The target is a helix-turn-helix protein from Cohaesibacter, possibly just one domain of it: MCDSGHPLQVFMDLKKWKQIEAADALGCAASTISRILKDDRWPPAEMINAVEHLSCGAITFQSFQAYFRNQEAGDAA

The starting binder is a nanobody, numbered sequentially along its chain: EVQLVESGGGVVQPGGSLRLSCVASRIISSDHPMAWYRQTPGNQRDWLATIFDYGLTLYADSVKGRFTVSRDNAKNTVYLQMNSLRPEDTALYYCRDSDPDYWGQGTLVTVSS

The site on the target comprises helical residues Leu14, Lys15 and Glu52 to Ser55, and loop residues Lys16 and Cys56 to Ala58. The binder's CDR2 faces the Leu14 side, its CDR3 meets Glu52 and His53, and its framework Trp47 rests on Gly57 and Ala58. Target Cys56 lies in between, touched by all three CDRs. Every structure and change in binding described here is computed, and none has been checked by measurement.

Each mutant is compared with the baseline, the best design so far, which is initially the starting nanobody. Substitutions are always in the binder.

With phenylalanine in place of Leu56 and glutamate in place of Arg96, the estimated affinity is far below the baseline's. The mutant has no reliable docked structure, so only the old contacts can guide us. Leu56, in CDR2, merely grazes the target, but Arg96, in CDR3, forms a salt bridge with target Glu52 and lies against Cys56. Glutamate would set one negative charge against another, which makes it the likelier culprit.

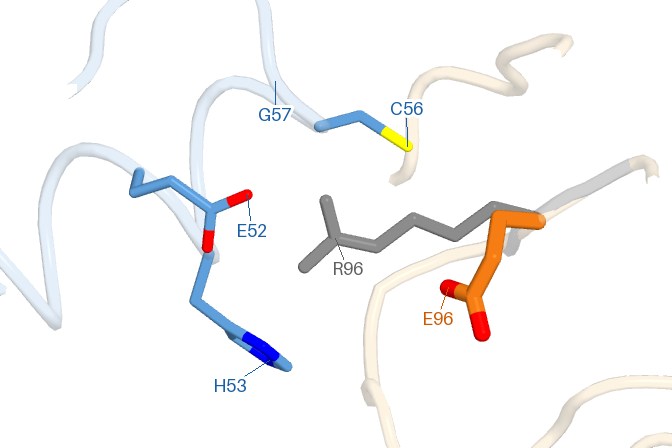
Glutamate in place of Arg96, laid onto the baseline pose near target Glu52, His53 and Cys56, with the old side chain gray, the new one orange and target residues blue. Only one of the repeated predictions is pictured each time, with dashes for its possible hydrogen bonds; a bond that most other predictions lack is treated as absent in the text.

Threonine in place of Met34, with alanine in place of Ser98, is predicted to impair binding. Position 34, in CDR1, only brushes target Cys56 either way. In CDR3, alanine keeps the serine's contact with Cys56, but the hydrogen bond from its backbone to target His53 disappears. Alanine has the same backbone groups, so I suspect a small shift of the loop.

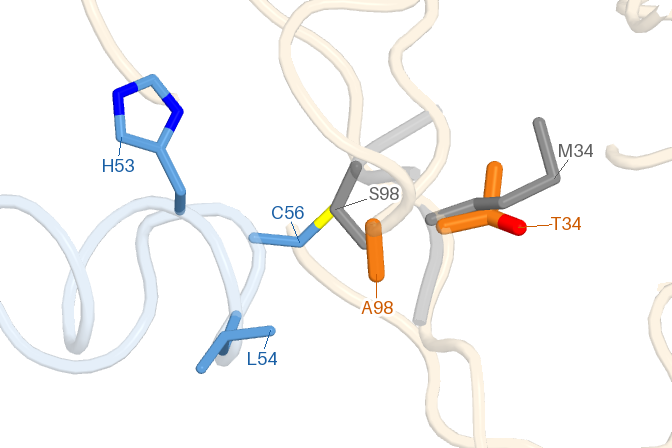
Alanine in place of Ser98 and threonine in place of Met34, with target His53, Leu54 and Cys56.

Tyrosine in place of Phe52, with valine in place of Asp101, seems in the model to hurt binding badly. No convincing complex emerges. In the baseline, Phe52 of CDR2 sits against target Leu14, and Asp101 of CDR3 against His53. The added hydroxyl may fit poorly beside a leucine, while valine removes a polar neighbour from the histidine.

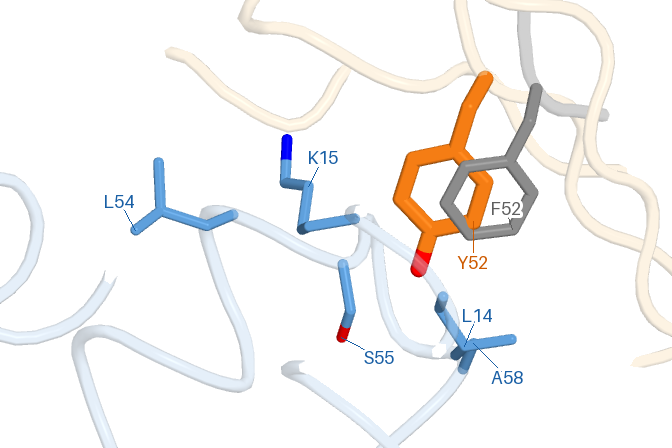
Tyrosine in place of Phe52, with target Leu14, Lys15, Ser55 and Ala58.

The mutant with histidine in place of Arg96 and threonine in place of Asp101 falls far short of the baseline in predicted binding. Its placement is uncertain too. Histidine is shorter than arginine and mostly neutral, a poor stand-in opposite target Glu52, and threonine may disturb the adjacent contact with His53.

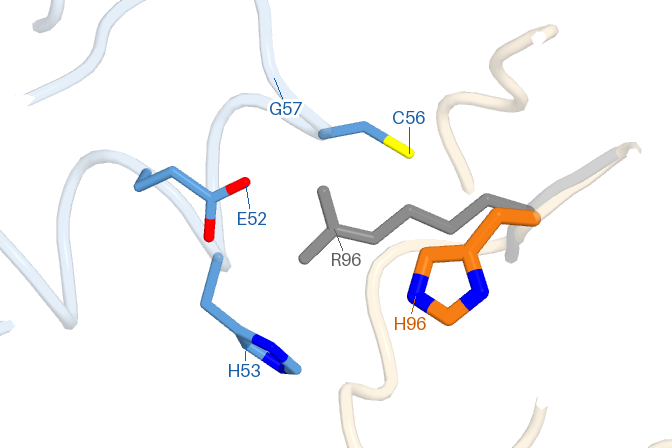
Histidine in place of Arg96, laid onto the baseline pose near target Glu52, His53 and Cys56.

Glutamate in place of Asp53 and threonine in place of Leu56 give a predicted improvement on the baseline. Both are in CDR2. Asp53 has no steady partner, whereas glutamate, one methylene longer, lies along target Lys15 and forms a salt bridge with it. Thr56 turns a glancing contact into packing on target Leu14 and a hydrogen bond to its backbone.

The neighbours adjust as well. Binder Tyr37 and Thr50 gain hydrogen bonds to the backbone of target Cys56 and Ser55 respectively, and binder Phe52 reaches Lys15. Meanwhile binder Pro33 leaves Ser55 and Cys56, and Tyr54 loses its bond to the Leu14 backbone. Either substitution could be driving the gain, and both pass into the new baseline.

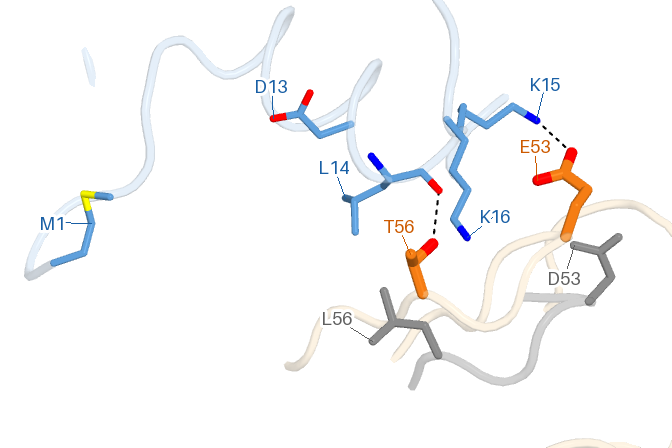
Threonine in place of Leu56 and glutamate in place of Asp53, with target Leu14, Lys15 and Lys16.

With arginine in place of Asp31 and valine in place of Leu58, modelled binding is stronger than the baseline's. Position 31, in CDR1, has no stable contact before or after. Valine, in CDR2, keeps the leucine's packing on target Leu14 but not on Ala58. The Arg96 salt bridge to target Glu52 shows up again, while the new backbone-directed hydrogen bonds from binder Tyr37, Thr50 and Thr56 drop out. These contacts do not readily explain the gain. The mutant becomes the baseline.

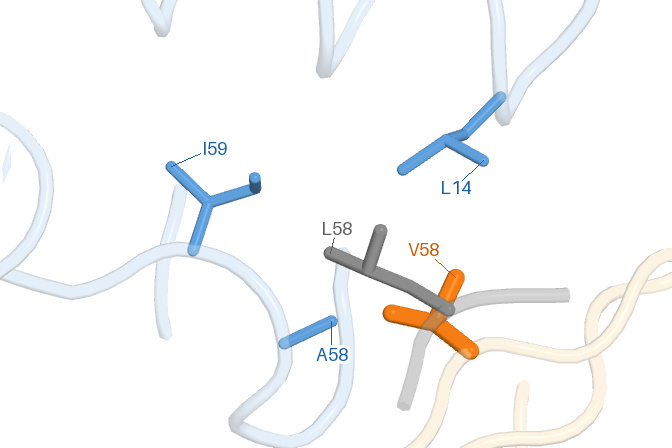
Valine in place of Leu58, with target Leu14, Ala58 and Ile59.

For tyrosine in place of Phe52 and phenylalanine in place of Arg96, the estimated affinity is much lower than the baseline's. The model cannot settle on a complex. Phe52 by now nestles among target Leu14, Lys15, Ser55 and Ala58, where there may be little room for a hydroxyl. A phenyl ring at 96, for its part, offers no charge to target Glu52.

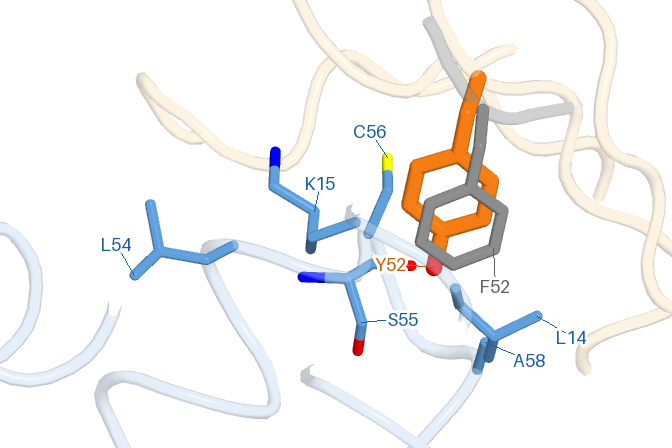
Tyrosine in place of Phe52, laid onto the baseline pose among target Leu14, Lys15, Ser55 and Ala58.

Tyrosine in place of Pro33, with isoleucine in place of Thr50, is expected to impair binding severely. There is no trustworthy pose to inspect. In the baseline, Pro33 of CDR1 touches target Ser55, and Thr50 of CDR2 hydrogen-bonds to the Cys56 backbone. Isoleucine lacks the hydroxyl for that bond, and tyrosine probably crowds a space that suits a compact proline.

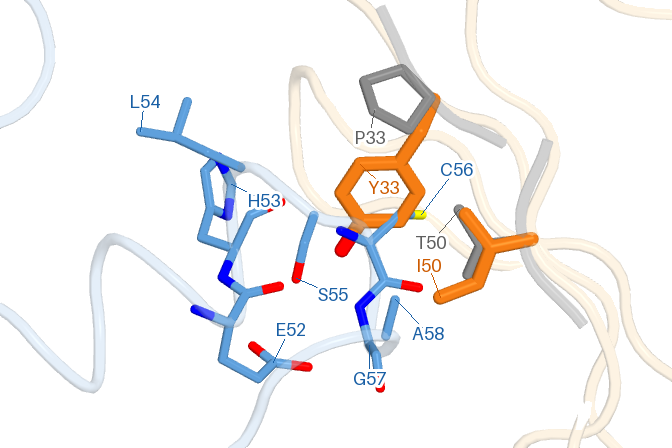
Tyrosine in place of Pro33 and isoleucine in place of Thr50, laid onto the baseline pose beside target Glu52 to Ala58.

Tryptophan in place of both Pro33 and Arg96 appears, by computation, to hurt binding greatly. Again the binding mode is unresolved. Large rigid rings would have to fit where the proline meets target Ser55 and the flexible arginine passes Cys56, and the charge pairing with Glu52 would be gone.

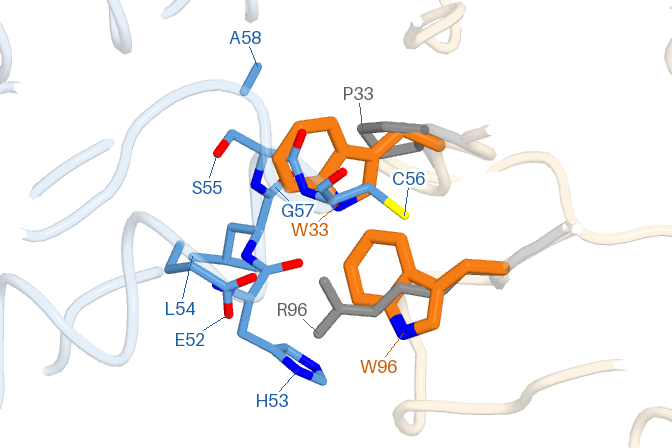
Tryptophan in place of Pro33 and Arg96, laid onto the baseline pose beside target Glu52 to Ala58.

With isoleucine in place of Arg96 and arginine in place of Asp101, predicted binding trails the baseline by a wide margin. Here there is a structure to read. Ile96 still touches target Cys56 but cannot pair with Glu52, Arg101 gives up the contact with His53 and finds no other, and binder Ser98 comes away from Cys56. Hydrophobic contact at 96 seems not to be enough, and a positive charge at 101 does not restore the salt bridge.

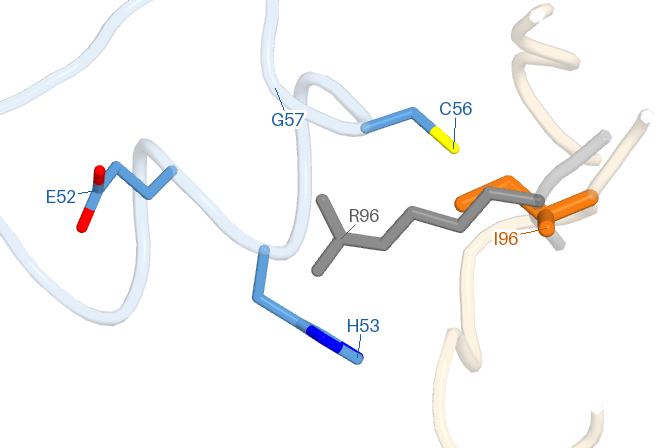
Isoleucine in place of Arg96, with target Glu52, His53 and Cys56.

Leucine in place of Phe52 and asparagine in place of Tyr54 make a predicted advance on the baseline. Leucine holds on to target Leu14, Lys15 and Ser55, giving up Ala58, which binder Val58 now covers. Further along CDR2, where the tyrosine leans on target Lys16, asparagine hydrogen-bonds to the backbone of Leu14 and Lys15. Binder Thr50 also regains its bond to the Ser55 backbone. My reading is that smaller side chains let the loop settle against the target's main chain, though their shares cannot be separated. Both are carried into the baseline.

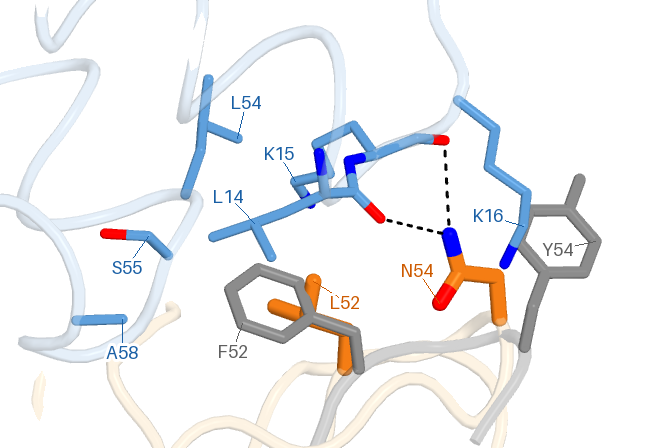
Leucine in place of Phe52 and asparagine in place of Tyr54, with target Leu14, Lys15, Lys16 and Ser55.

With glutamine in place of Leu52 and tryptophan in place of Glu53, computed binding is much weaker than the baseline's. No dependable complex results. Glutamine would bring a polar amide to the greasy contact with target Leu14, and tryptophan cannot reproduce the salt bridge to Lys15.

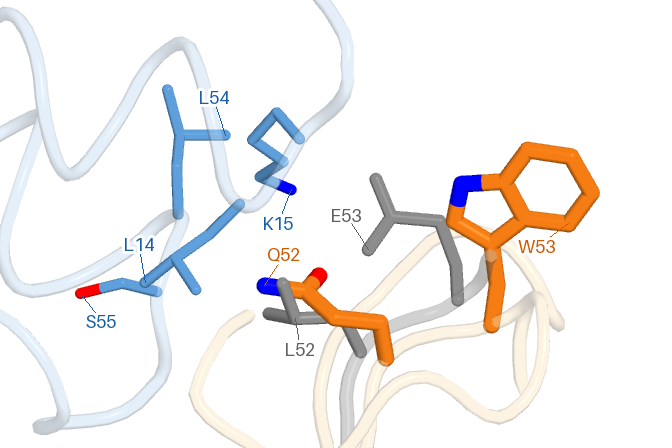
Glutamine in place of Leu52 and tryptophan in place of Glu53, laid onto the baseline pose near target Leu14, Lys15 and Ser55.

The mutant with leucine in place of Ala35 and threonine in place of Asp101 has an estimated affinity far under the baseline's. Its position on the target is poorly defined. Ala35, in CDR1, already touches target Cys56 with just a methyl group, so leucine may well be too large. The change opposite target His53 could contribute too.

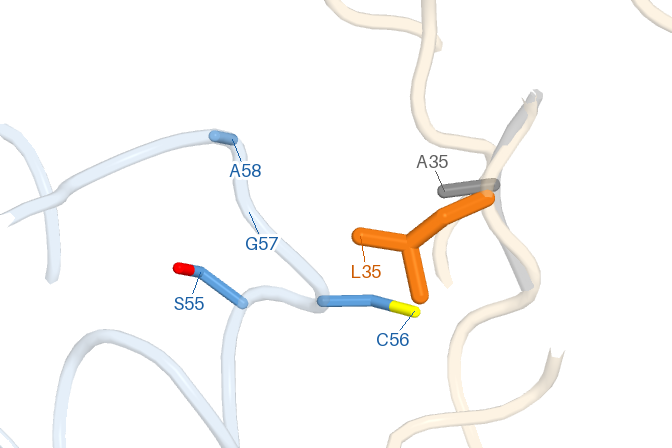
Leucine in place of Ala35, laid onto the baseline pose beside target Ser55 to Ala58.

Valine in place of Ser98, with serine in place of Asp101, is predicted to impair binding sharply. In this baseline, Ser98 bonds to target His53 through its own backbone and also gives its hydroxyl to the histidine's backbone. Valine keeps the first bond and the packing on His53, but loses the hydroxyl bond and the contact with Cys56. Ser101 no longer holds His53. The bonds from binder Thr50 to Ser55 and from Arg96 to Glu52 also go, suggesting that the disturbance spreads.

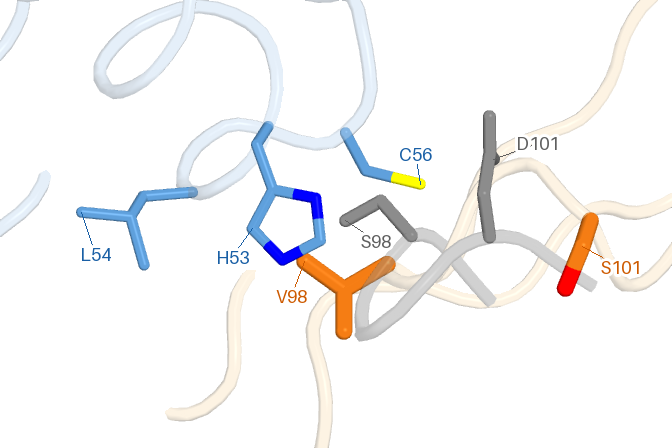
Valine in place of Ser98 and serine in place of Asp101, with target His53, Leu54 and Cys56.

Isoleucine in place of Leu52, with asparagine in place of Ser98, looks very damaging to modelled binding. Isoleucine, branched nearer the backbone, keeps target Lys15 but loses Leu14 and Ser55. Asparagine, although polar, drops the same contacts as valine: the side-chain bond to the His53 backbone and the packing on Cys56. Shape seems to matter at these positions as well as polarity.

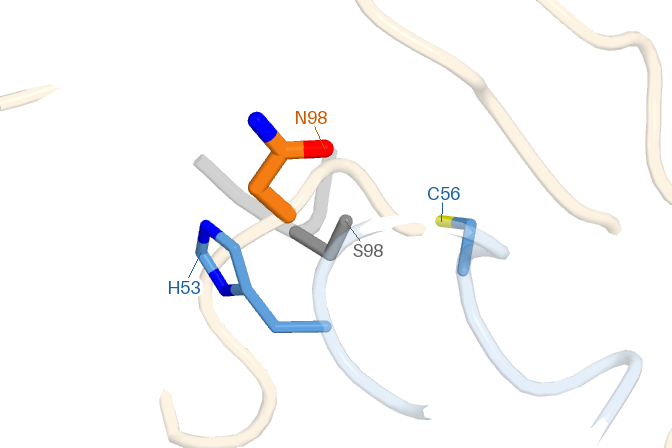
Asparagine in place of Ser98, with target His53 and Cys56.

With leucine in place of Thr56 and tyrosine in place of Ser98, predicted binding lags far behind the baseline. The model gives no credible docking. Leucine cannot make the hydrogen bond that Thr56 now forms with target Lys16, but the starting nanobody docks with leucine there. I therefore suspect mainly the tyrosine, which is bulky for the serine's place against target His53 and Cys56.

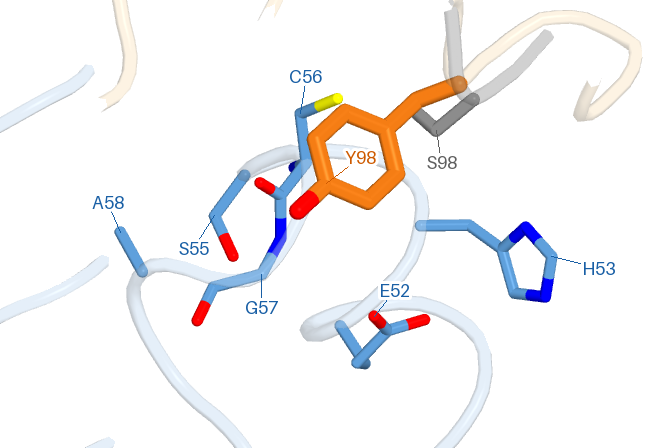
Tyrosine in place of Ser98, laid onto the baseline pose near target Glu52, His53 and Cys56.

The best design overall carries Arg31, Leu52, Glu53, Asn54, Thr56 and Val58, and is predicted to bind far better than the starting nanobody, with a confidently modelled interface: EVQLVESGGGVVQPGGSLRLSCVASRIISSRHPMAWYRQTPGNQRDWLATILENGTTVYADSVKGRFTVSRDNAKNTVYLQMNSLRPEDTALYYCRDSDPDYWGQGTLVTVSS

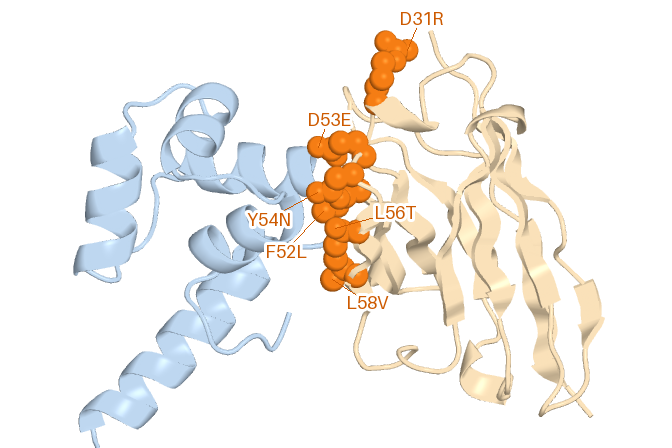
The whole final complex, with the target pale blue, the binder pale orange and side chains that differ from the start as orange spheres.

Because the substitutions come in pairs, the preference at any one position is an inference. On the target's Leu14 side, the predictions favor a CDR2 of modest side chains. Binder Leu52 and Val58 cover the hydrophobic surface, Glu53 pairs with target Lys15, Asn54 bonds to the exposed backbone, and Thr56 bonds to Lys16. Arg31 has no evident contact role.

Around target Cys56, they favor compact Pro33 and Ala35 in the binder, a hydroxyl at 50 for the target's backbone, and Trp47, never varied, over Gly57 and Ala58. In CDR3 they favor a long, positive Arg96 for target Glu52, with the small hydroxyl-bearing Ser98 and the acidic Asp101 against His53. Every mutant that alters one of those three is predicted to bind worse. The other things to avoid, on these predictions, are bulk at binder positions 33 and 35, loss of the hydroxyl at 50 or the acid at 53, and a polar or β-branched side chain at 52.